# Reading a minibinder's interface with an ABC transporter ATPase

A phenylalanine sits in a loop of the target, an ABC transporter ATPase from Bacteroidota, offering an oily ring amid acidic side chains. A helical minibinder of 87 residues is modelled against this site. Every structure and every verdict on binding here comes from computation, not from experiment.

Target sequence: MNWNELKSKIYVWDGGWLDIYVHNTTRTDWQKWVQYVNQKFKIEWYNGKTEKDETKINFSVVEEFWDGNHDLTSTAKVFIEDIQVNAHFFDETEIENDIDPREFKAIDDHNKLIDYLKGVSNILNREVIVTPENCPEIILMKIKGESVEINIDSEPKKWPLRIKK

Starting binder: GRAAALRLARNAKYVMKRLLRDPGDPDLIDLIEALVEVVSETFPAMGEGPAKAKLDAIFAKPPDAKDPDQLNSQLVQLFNVVKEVLQ

The predicted pose of the binder on its target:
Amino acid sequence: MNWNELKSKIYVWDGGWLDIYVHNTTRTDWQKWVQYVNQKFKIEWYNGKTEKDETKINFSVVEEFWDGNHDLTSTAKVFIEDIQVNAHFFDETEIENDIDPREFKAIDDHNKLIDYLKGVSNILNREVIVTPENCPEIILMKIKGESVEINIDSEPKKWPLRIKK
Amino acid sequence: GRAAALRLARNAKYVMKRLLRDPGDPDLIDLIEALVEVVSETFPAMGEGPAKAKLDAIFAKPPDAKDPDQLNSQLVQLFNVVKEVLQ
Repeated sequence: MNWNELKSKIYVWDGGWLDIYVHNTTRTDWQKWVQYVNQKFKIEWYNGKTEKDETKINFSVVEEFWDGNHDLTSTAKVFIEDIQVNAHFFDETEIENDIDPREFKAIDDHNKLIDYLKGVSNILNREVIVTPENCPEIILMKIKGESVEINIDSEPKKWPLRIKK
Repeated sequence: GRAAALRLARNAKYVMKRLLRDPGDPDLIDLIEALVEVVSETFPAMGEGPAKAKLDAIFAKPPDAKDPDQLNSQLVQLFNVVKEVLQ
């Protein structure tokens, strides 16, 4: 698939970002993900417990927030070179990231993201999906191990509005 | 129902992400008001239960676009209450 097709079908700016999910995770899955990204990528993580920015995610602090049902840790920014992937810690039963499609300007940006998603899938032995933001029913990409499926029938003009009453 | 509560939880996360990206986003207050309205529609039969009391406490102070830390805290607490109901 060439860059023009990817831009028109996947990396569409319509006012929303793209979501990335690994569903049905455990804390063991999360610990593996944290170890992986802390080792491989530049991290900016706001530690809500100390109120300071840190260069690595402290998983025990994340577990404390899940256990206490209090303020979330802030977003972790995972930098895939010049691509920013945000990671959220809302819910231990899924790993949720998101990306700004406007950052993707050439095929190499897509390839960097795919390499990250394959890494996550391999470390967890789980499927990783990419969806329009807040539209989990629309699977734009599905990654399992080295397998990459891209929805070439995507029709962005038909994506539902991301939030309505 | 359960489907409406799940959708509310997802919408709360979406608003939190919008806040984190751009605290000055002019649409945030409208999004938060819409979310609060949906909460009222999702939990109309809560009565005087613990979940209702928690929701009332969270929004006793009106959301304020000039205080993004307060907004974030209110949204996190809302998300957690919805998650408790779903369990």

The starting binder, our first running best, meets the target mainly through helices 1 and 4. Its Lys13, Met16, Lys17 and Phe79 gather around that ring, target Phe90.

## Helix 1 and the acidic patch

What happens with phenylalanine in place of the binder's Arg21? The mutant scores about level with the running best and is not kept. Arginine lies against target Trp17 and forms salt bridges with target Asp98 and Glu133. Phenylalanine gives up the bridges but spreads across target Trp17, Thr75, Ala76, Lys77, Asn86 and His88, so broader packing may offset the lost charge pairs.

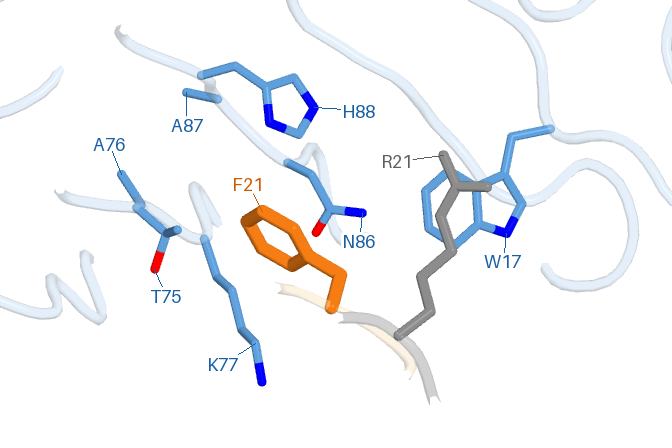
Phenylalanine (orange) in place of Arg21 (gray), with target residues including Trp17, Asn86 and His88 in blue. These views use one predicted model apiece and draw its polar contacts as dashes; the text counts only contacts that most of the models share.

How does the binder fare with leucine in place of Asn11 and glycine in place of Tyr14? The modelled interface deteriorates. Leucine reaches target Trp159 but loses asparagine's hydrogen bond to target Asn134. Tyrosine rested against target Glu133, Asn134, Arg162 and Ile163, whereas glycine only grazes the surface, and the binder shifts. Either replacement could be responsible.

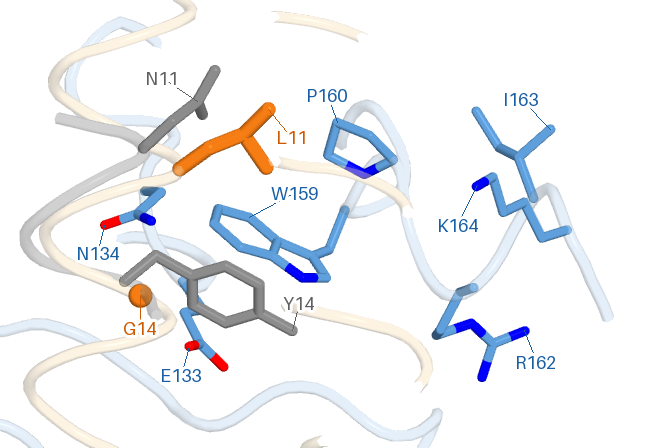
Leucine in place of Asn11 and glycine in place of Tyr14, near target Glu133, Asn134 and Trp159.

What about aspartate in place of Arg21, together with arginine in place of Leu31 on binder helix 2? This mutant scores far below the running best. The model cannot place it reliably, so there are no new contacts to read. Aspartate might be repelled by target Asp98 and Glu133, though putting a charge where leucine skimmed target Ile163 may also matter.

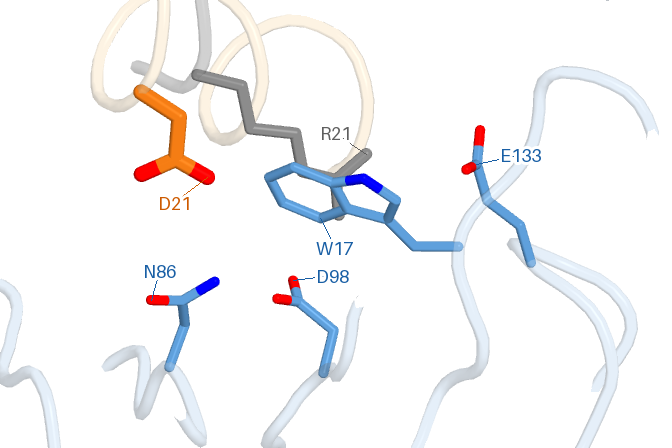
Aspartate in place of Arg21, with target Trp17, Asp98 and Glu133.

What does asparagine in place of Tyr14 do by itself? The modelled interaction gets much weaker. Asparagine touches target Asn134 and hydrogen-bonds to the backbone of target Arg162, but no longer covers target Glu133 or Ile163. A hydrogen bond seems a poor exchange for the ring's broad surface.

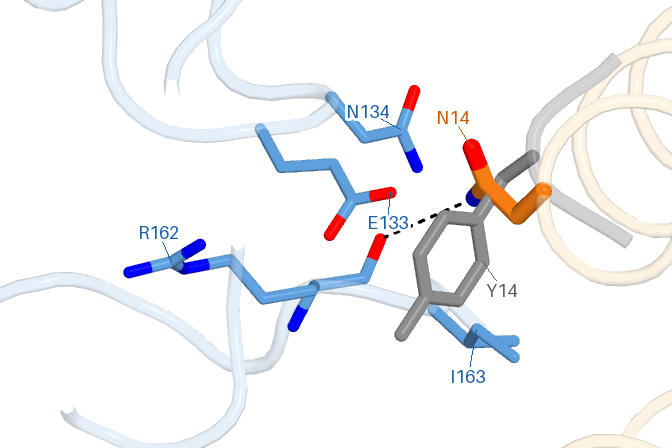
Asparagine in place of Tyr14, beside target Glu133, Asn134, Arg162 and Ile163.

And methionine in place of Arg21? The modelled interface deteriorates sharply. Methionine meets target Trp17, Thr75, Asn86 and His88, while arginine's salt bridges vanish and the binder moves. Phenylalanine lost the same bridges at no overall cost, so perhaps this flexible chain compensates less well than that flat ring.

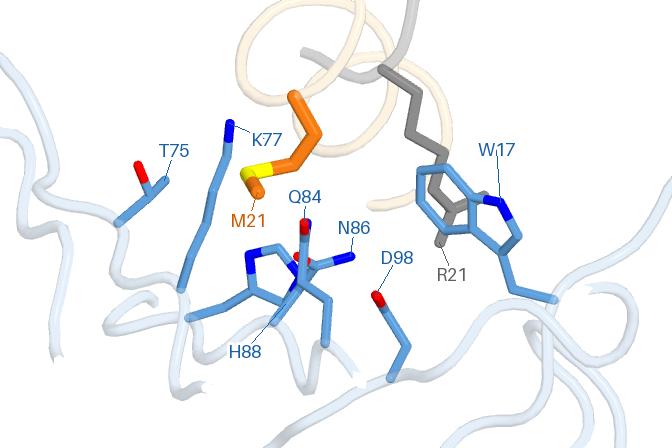
Methionine in place of Arg21, near target Trp17, Thr75, Asn86 and His88.

## Around target Phe90, and along helix 2

What follows from leucine in place of Met16, on binder helix 1? The modelled interface improves, and this mutant becomes the running best. Leucine keeps methionine's contact with target Phe90 and adds target Thr73, which binder Val76 now touches too. Its compact, branched shape plausibly fits the space between these loop residues better.

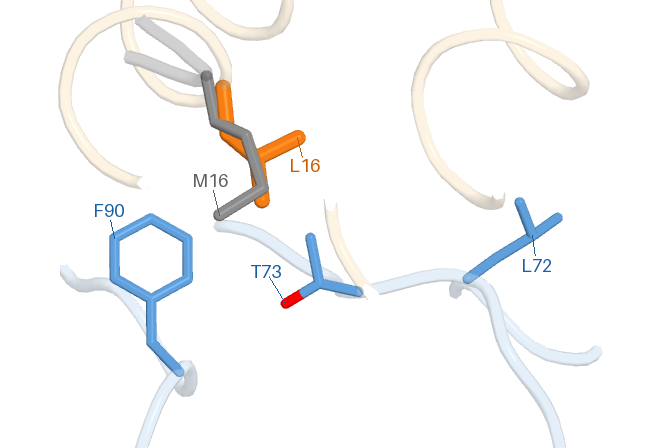
Leucine in place of Met16, with target Leu72, Thr73 and Phe90.

With Leu16 carried forward, how do arginine in place of Lys13 and leucine in place of Arg21 perform? Together they score far below the running best. Binder residue 13 stays against target Phe90 and paired with target Glu94, but trades target Glu96 for Asp91. Leucine touches target Trp17, Asn86 and His88 and cannot form salt bridges. That loss is a plausible cause, although the two effects cannot be separated.

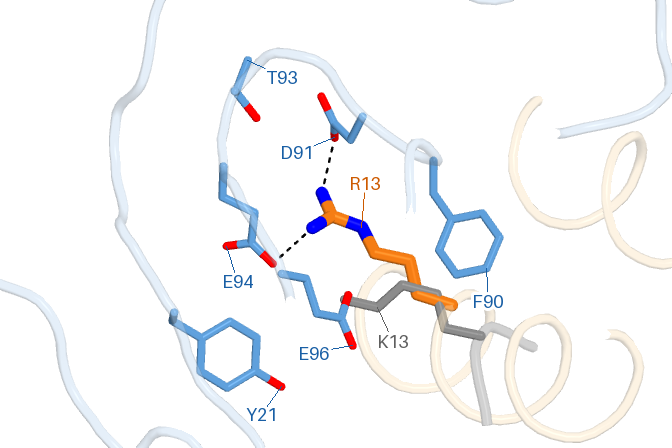
Arginine in place of Lys13, among target Phe90, Asp91, Glu94 and Glu96.

What comes of asparagine in place of Val38, on binder helix 2? The modelled interaction gets stronger, and the replacement joins Leu16 in the running best. Neither side chain holds a lasting contact with the target here. An unfavorable approach between binder Asp69 and target Glu51 disappears elsewhere, but the contacts offer no direct explanation.

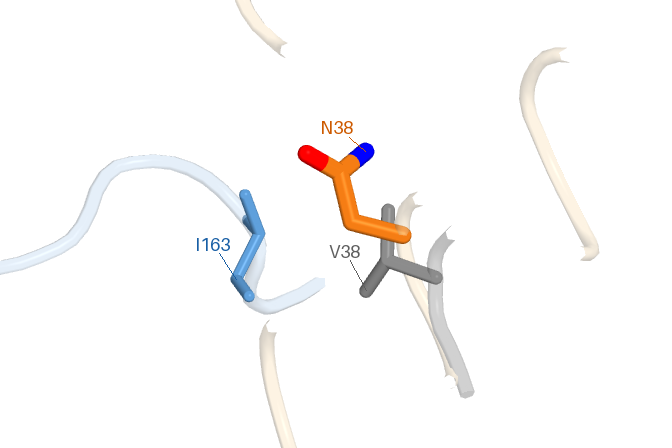
Asparagine in place of Val38, with target Ile163.

How does phenylalanine in place of Leu16 compare? It scores below the running best. The ring still meets target Phe90, but contact with target Thr73 is lost and the binder shifts. The larger side chain may not fit where leucine does.

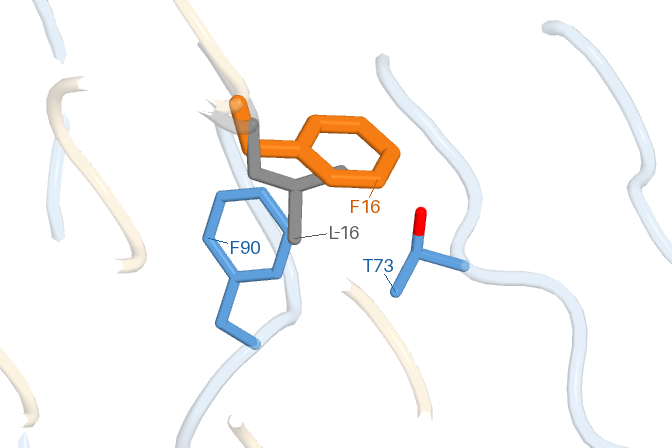
Phenylalanine in place of Leu16, beside target Thr73 and Phe90.

What if binder helix 2 carries tryptophan in place of Leu35? The modelled interface deteriorates greatly. Leucine had no persistent target partner, and tryptophan merely brushes target Leu161. Meanwhile binder Leu20 and Asn72 both lose hold of target Thr73, suggesting that the added bulk disturbs how the helices sit.

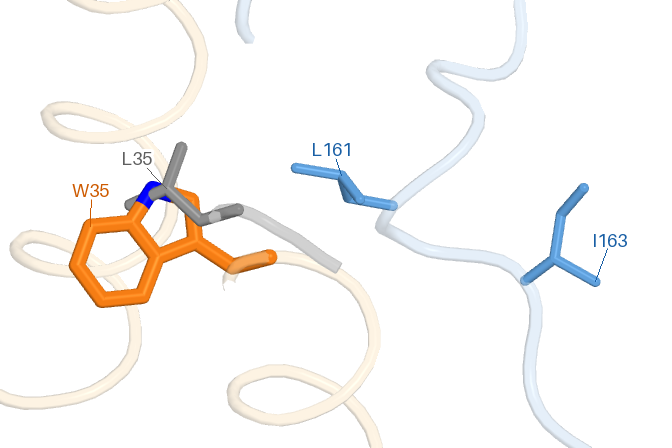
Tryptophan in place of Leu35, with target Leu161 and Ile163.

Where do valine in place of Leu16 and tyrosine in place of Leu31 leave the binder? Its modelled interaction gets weaker. The shorter valine retains target Phe90 but misses target Thr73, while residue 31 moves from target Leu161 to Ile163. Losing Thr73 echoes the phenylalanine mutant at position 16, though the tyrosine may share the blame.

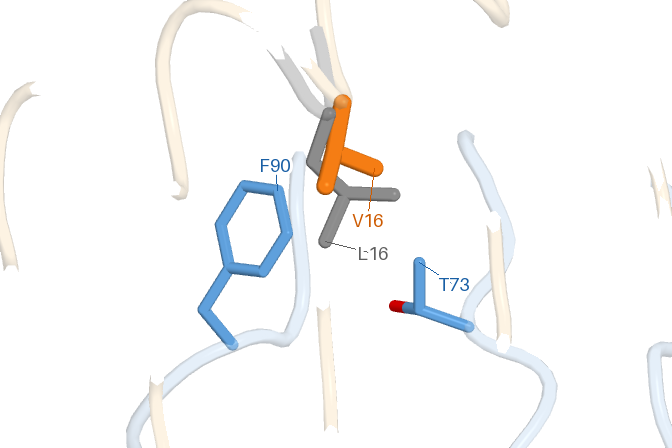
Valine in place of Leu16, next to target Thr73 and Phe90.

## Helices 4 and 1, and a binder loop

What is the effect of tyrosine in place of Lys83, on binder helix 4? The mutant falls far below the running best. Lysine lies along target Asp91 and forms a salt bridge with it, whereas tyrosine finds no stable partner. This acidic loop residue appears to call for a positive charge opposite it.

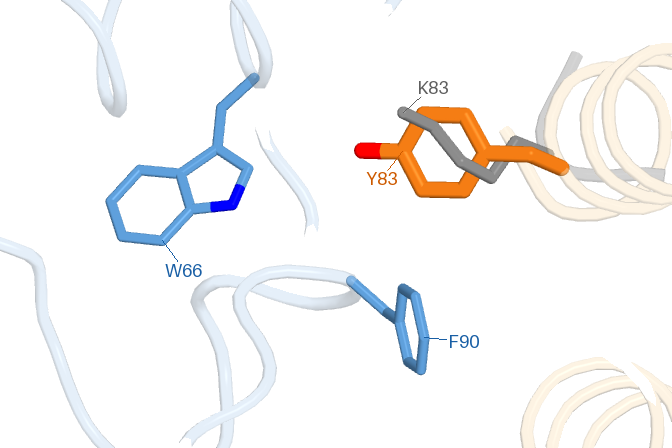
Tyrosine in place of Lys83, with the old binder laid onto the new pose and target Trp66 and Phe90 drawn.

How about tryptophan in place of Arg21, on binder helix 1? The modelled interaction becomes much weaker. Tryptophan contacts target Trp17, Gln84 and Asn86, but has neither arginine's salt bridges nor phenylalanine's reach to target Thr75 and His88. Being aromatic is apparently not enough, and the ring's shape may matter.

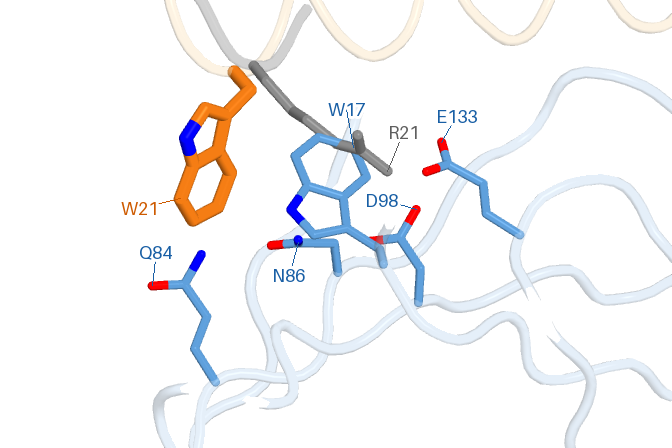
Tryptophan in place of Arg21, near target Trp17, Gln84 and Asn86.

What happens with valine in place of Tyr14? The modelled interface deteriorates severely. In the running best, tyrosine leans on target Glu133, Pro160 and Leu161, while valine touches target Asn134 and Ile163 instead. As with asparagine, a smaller side chain probably cannot span these loops as the ring does.

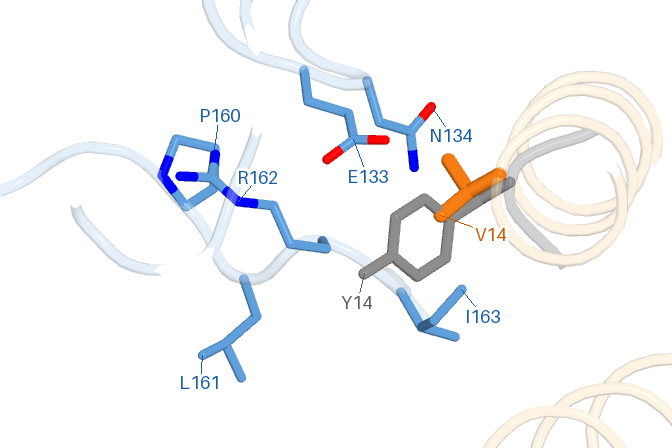
Valine in place of Tyr14, with target Glu133, Asn134, Leu161 and Ile163.

What do glutamine in place of Arg10, on binder helix 1, and arginine in place of Asp69, on helix 4, do together? The mutant scores above the running best and takes its place. Glutamine keeps the contact with target Pro136 and adds hydrogen bonds to target Tyr21 and Asn134, while binder Arg7 takes over the salt bridge to target Glu137. Binder residue 69 stays against target Leu72 and, now positive, pairs with target Glu51. Both changes make chemical sense, but neither is tested alone.

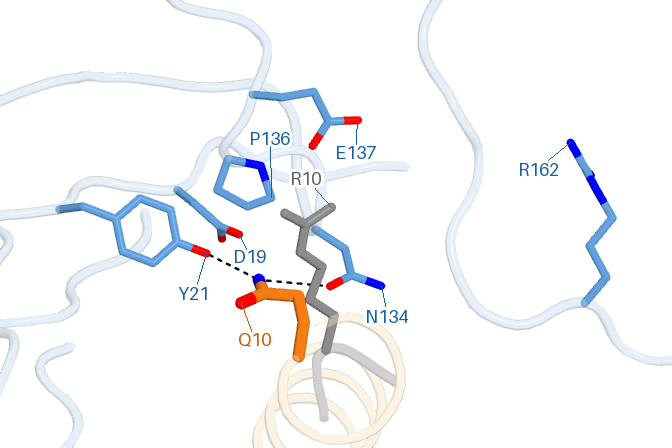
Glutamine in place of Arg10, among target Tyr21, Asn134, Pro136 and Glu137.

And valine in place of Pro44, in a binder loop? The modelled interface is essentially unchanged, so proline stays. Neither residue keeps in touch with the target, which probably explains the indifference.

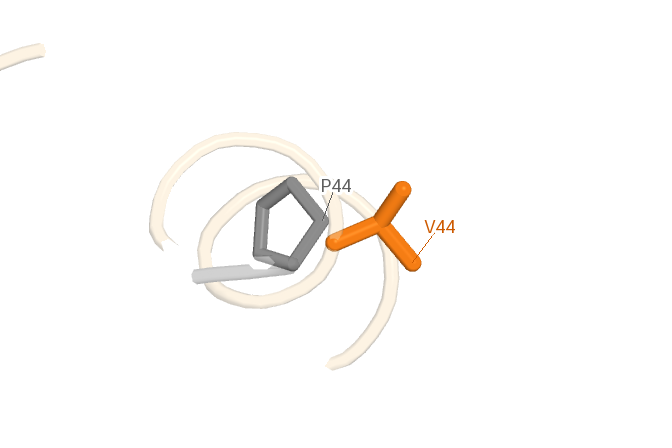
Valine in place of Pro44, with no target residue near enough to draw.

## The whole interface

The best design overall has glutamine in place of Arg10, leucine in place of Met16, asparagine in place of Val38 and arginine in place of Asp69. It scores far above the start, and its interface is predicted with confidence.

Final binder: GRAAALRLAQNAKYVLKRLLRDPGDPDLIDLIEALVENVSETFPAMGEGPAKAKLDAIFAKPPDAKDPRQLNSQLVQLFNVVKEVLQ

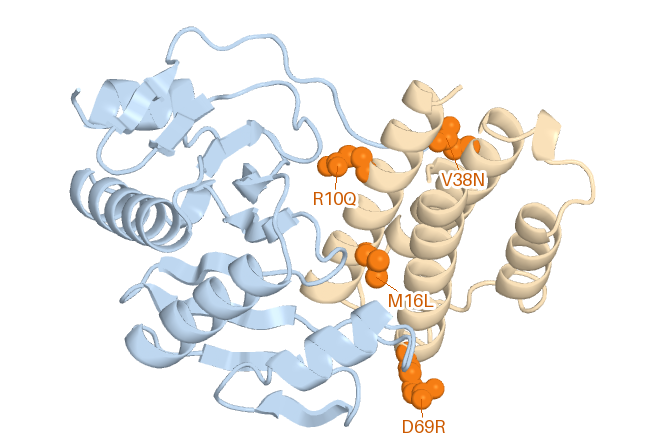
The final complex, with the target pale blue, the binder pale orange and side chains that differ from the start as orange spheres.

The predictions favor a binder that surrounds target Phe90 with hydrophobic side chains, here Leu16, Leu20 and Phe79, with leucine the best of those tried at position 16. Around that core they favor positive charges facing the target's acids: binder Lys13 with Glu94 and Glu96, Lys17 with Asp19 and Glu96, Arg21 with Asp98 and Glu133, and Lys83 with Asp91. The loop bearing target Asn134 is best served by a broad ring at binder position 14 and hydrogen-bonding amides at 10 and 11. Binder Gln10 and Arg69 are supported only as a pair, and Asn38 helps for unclear reasons.

The predictions argue against shrinking binder Tyr14, trading Lys83 for tyrosine, or putting bulky rings at positions 16 and 35. They also favor keeping Arg21, where only phenylalanine, among the replacements tried, holds level.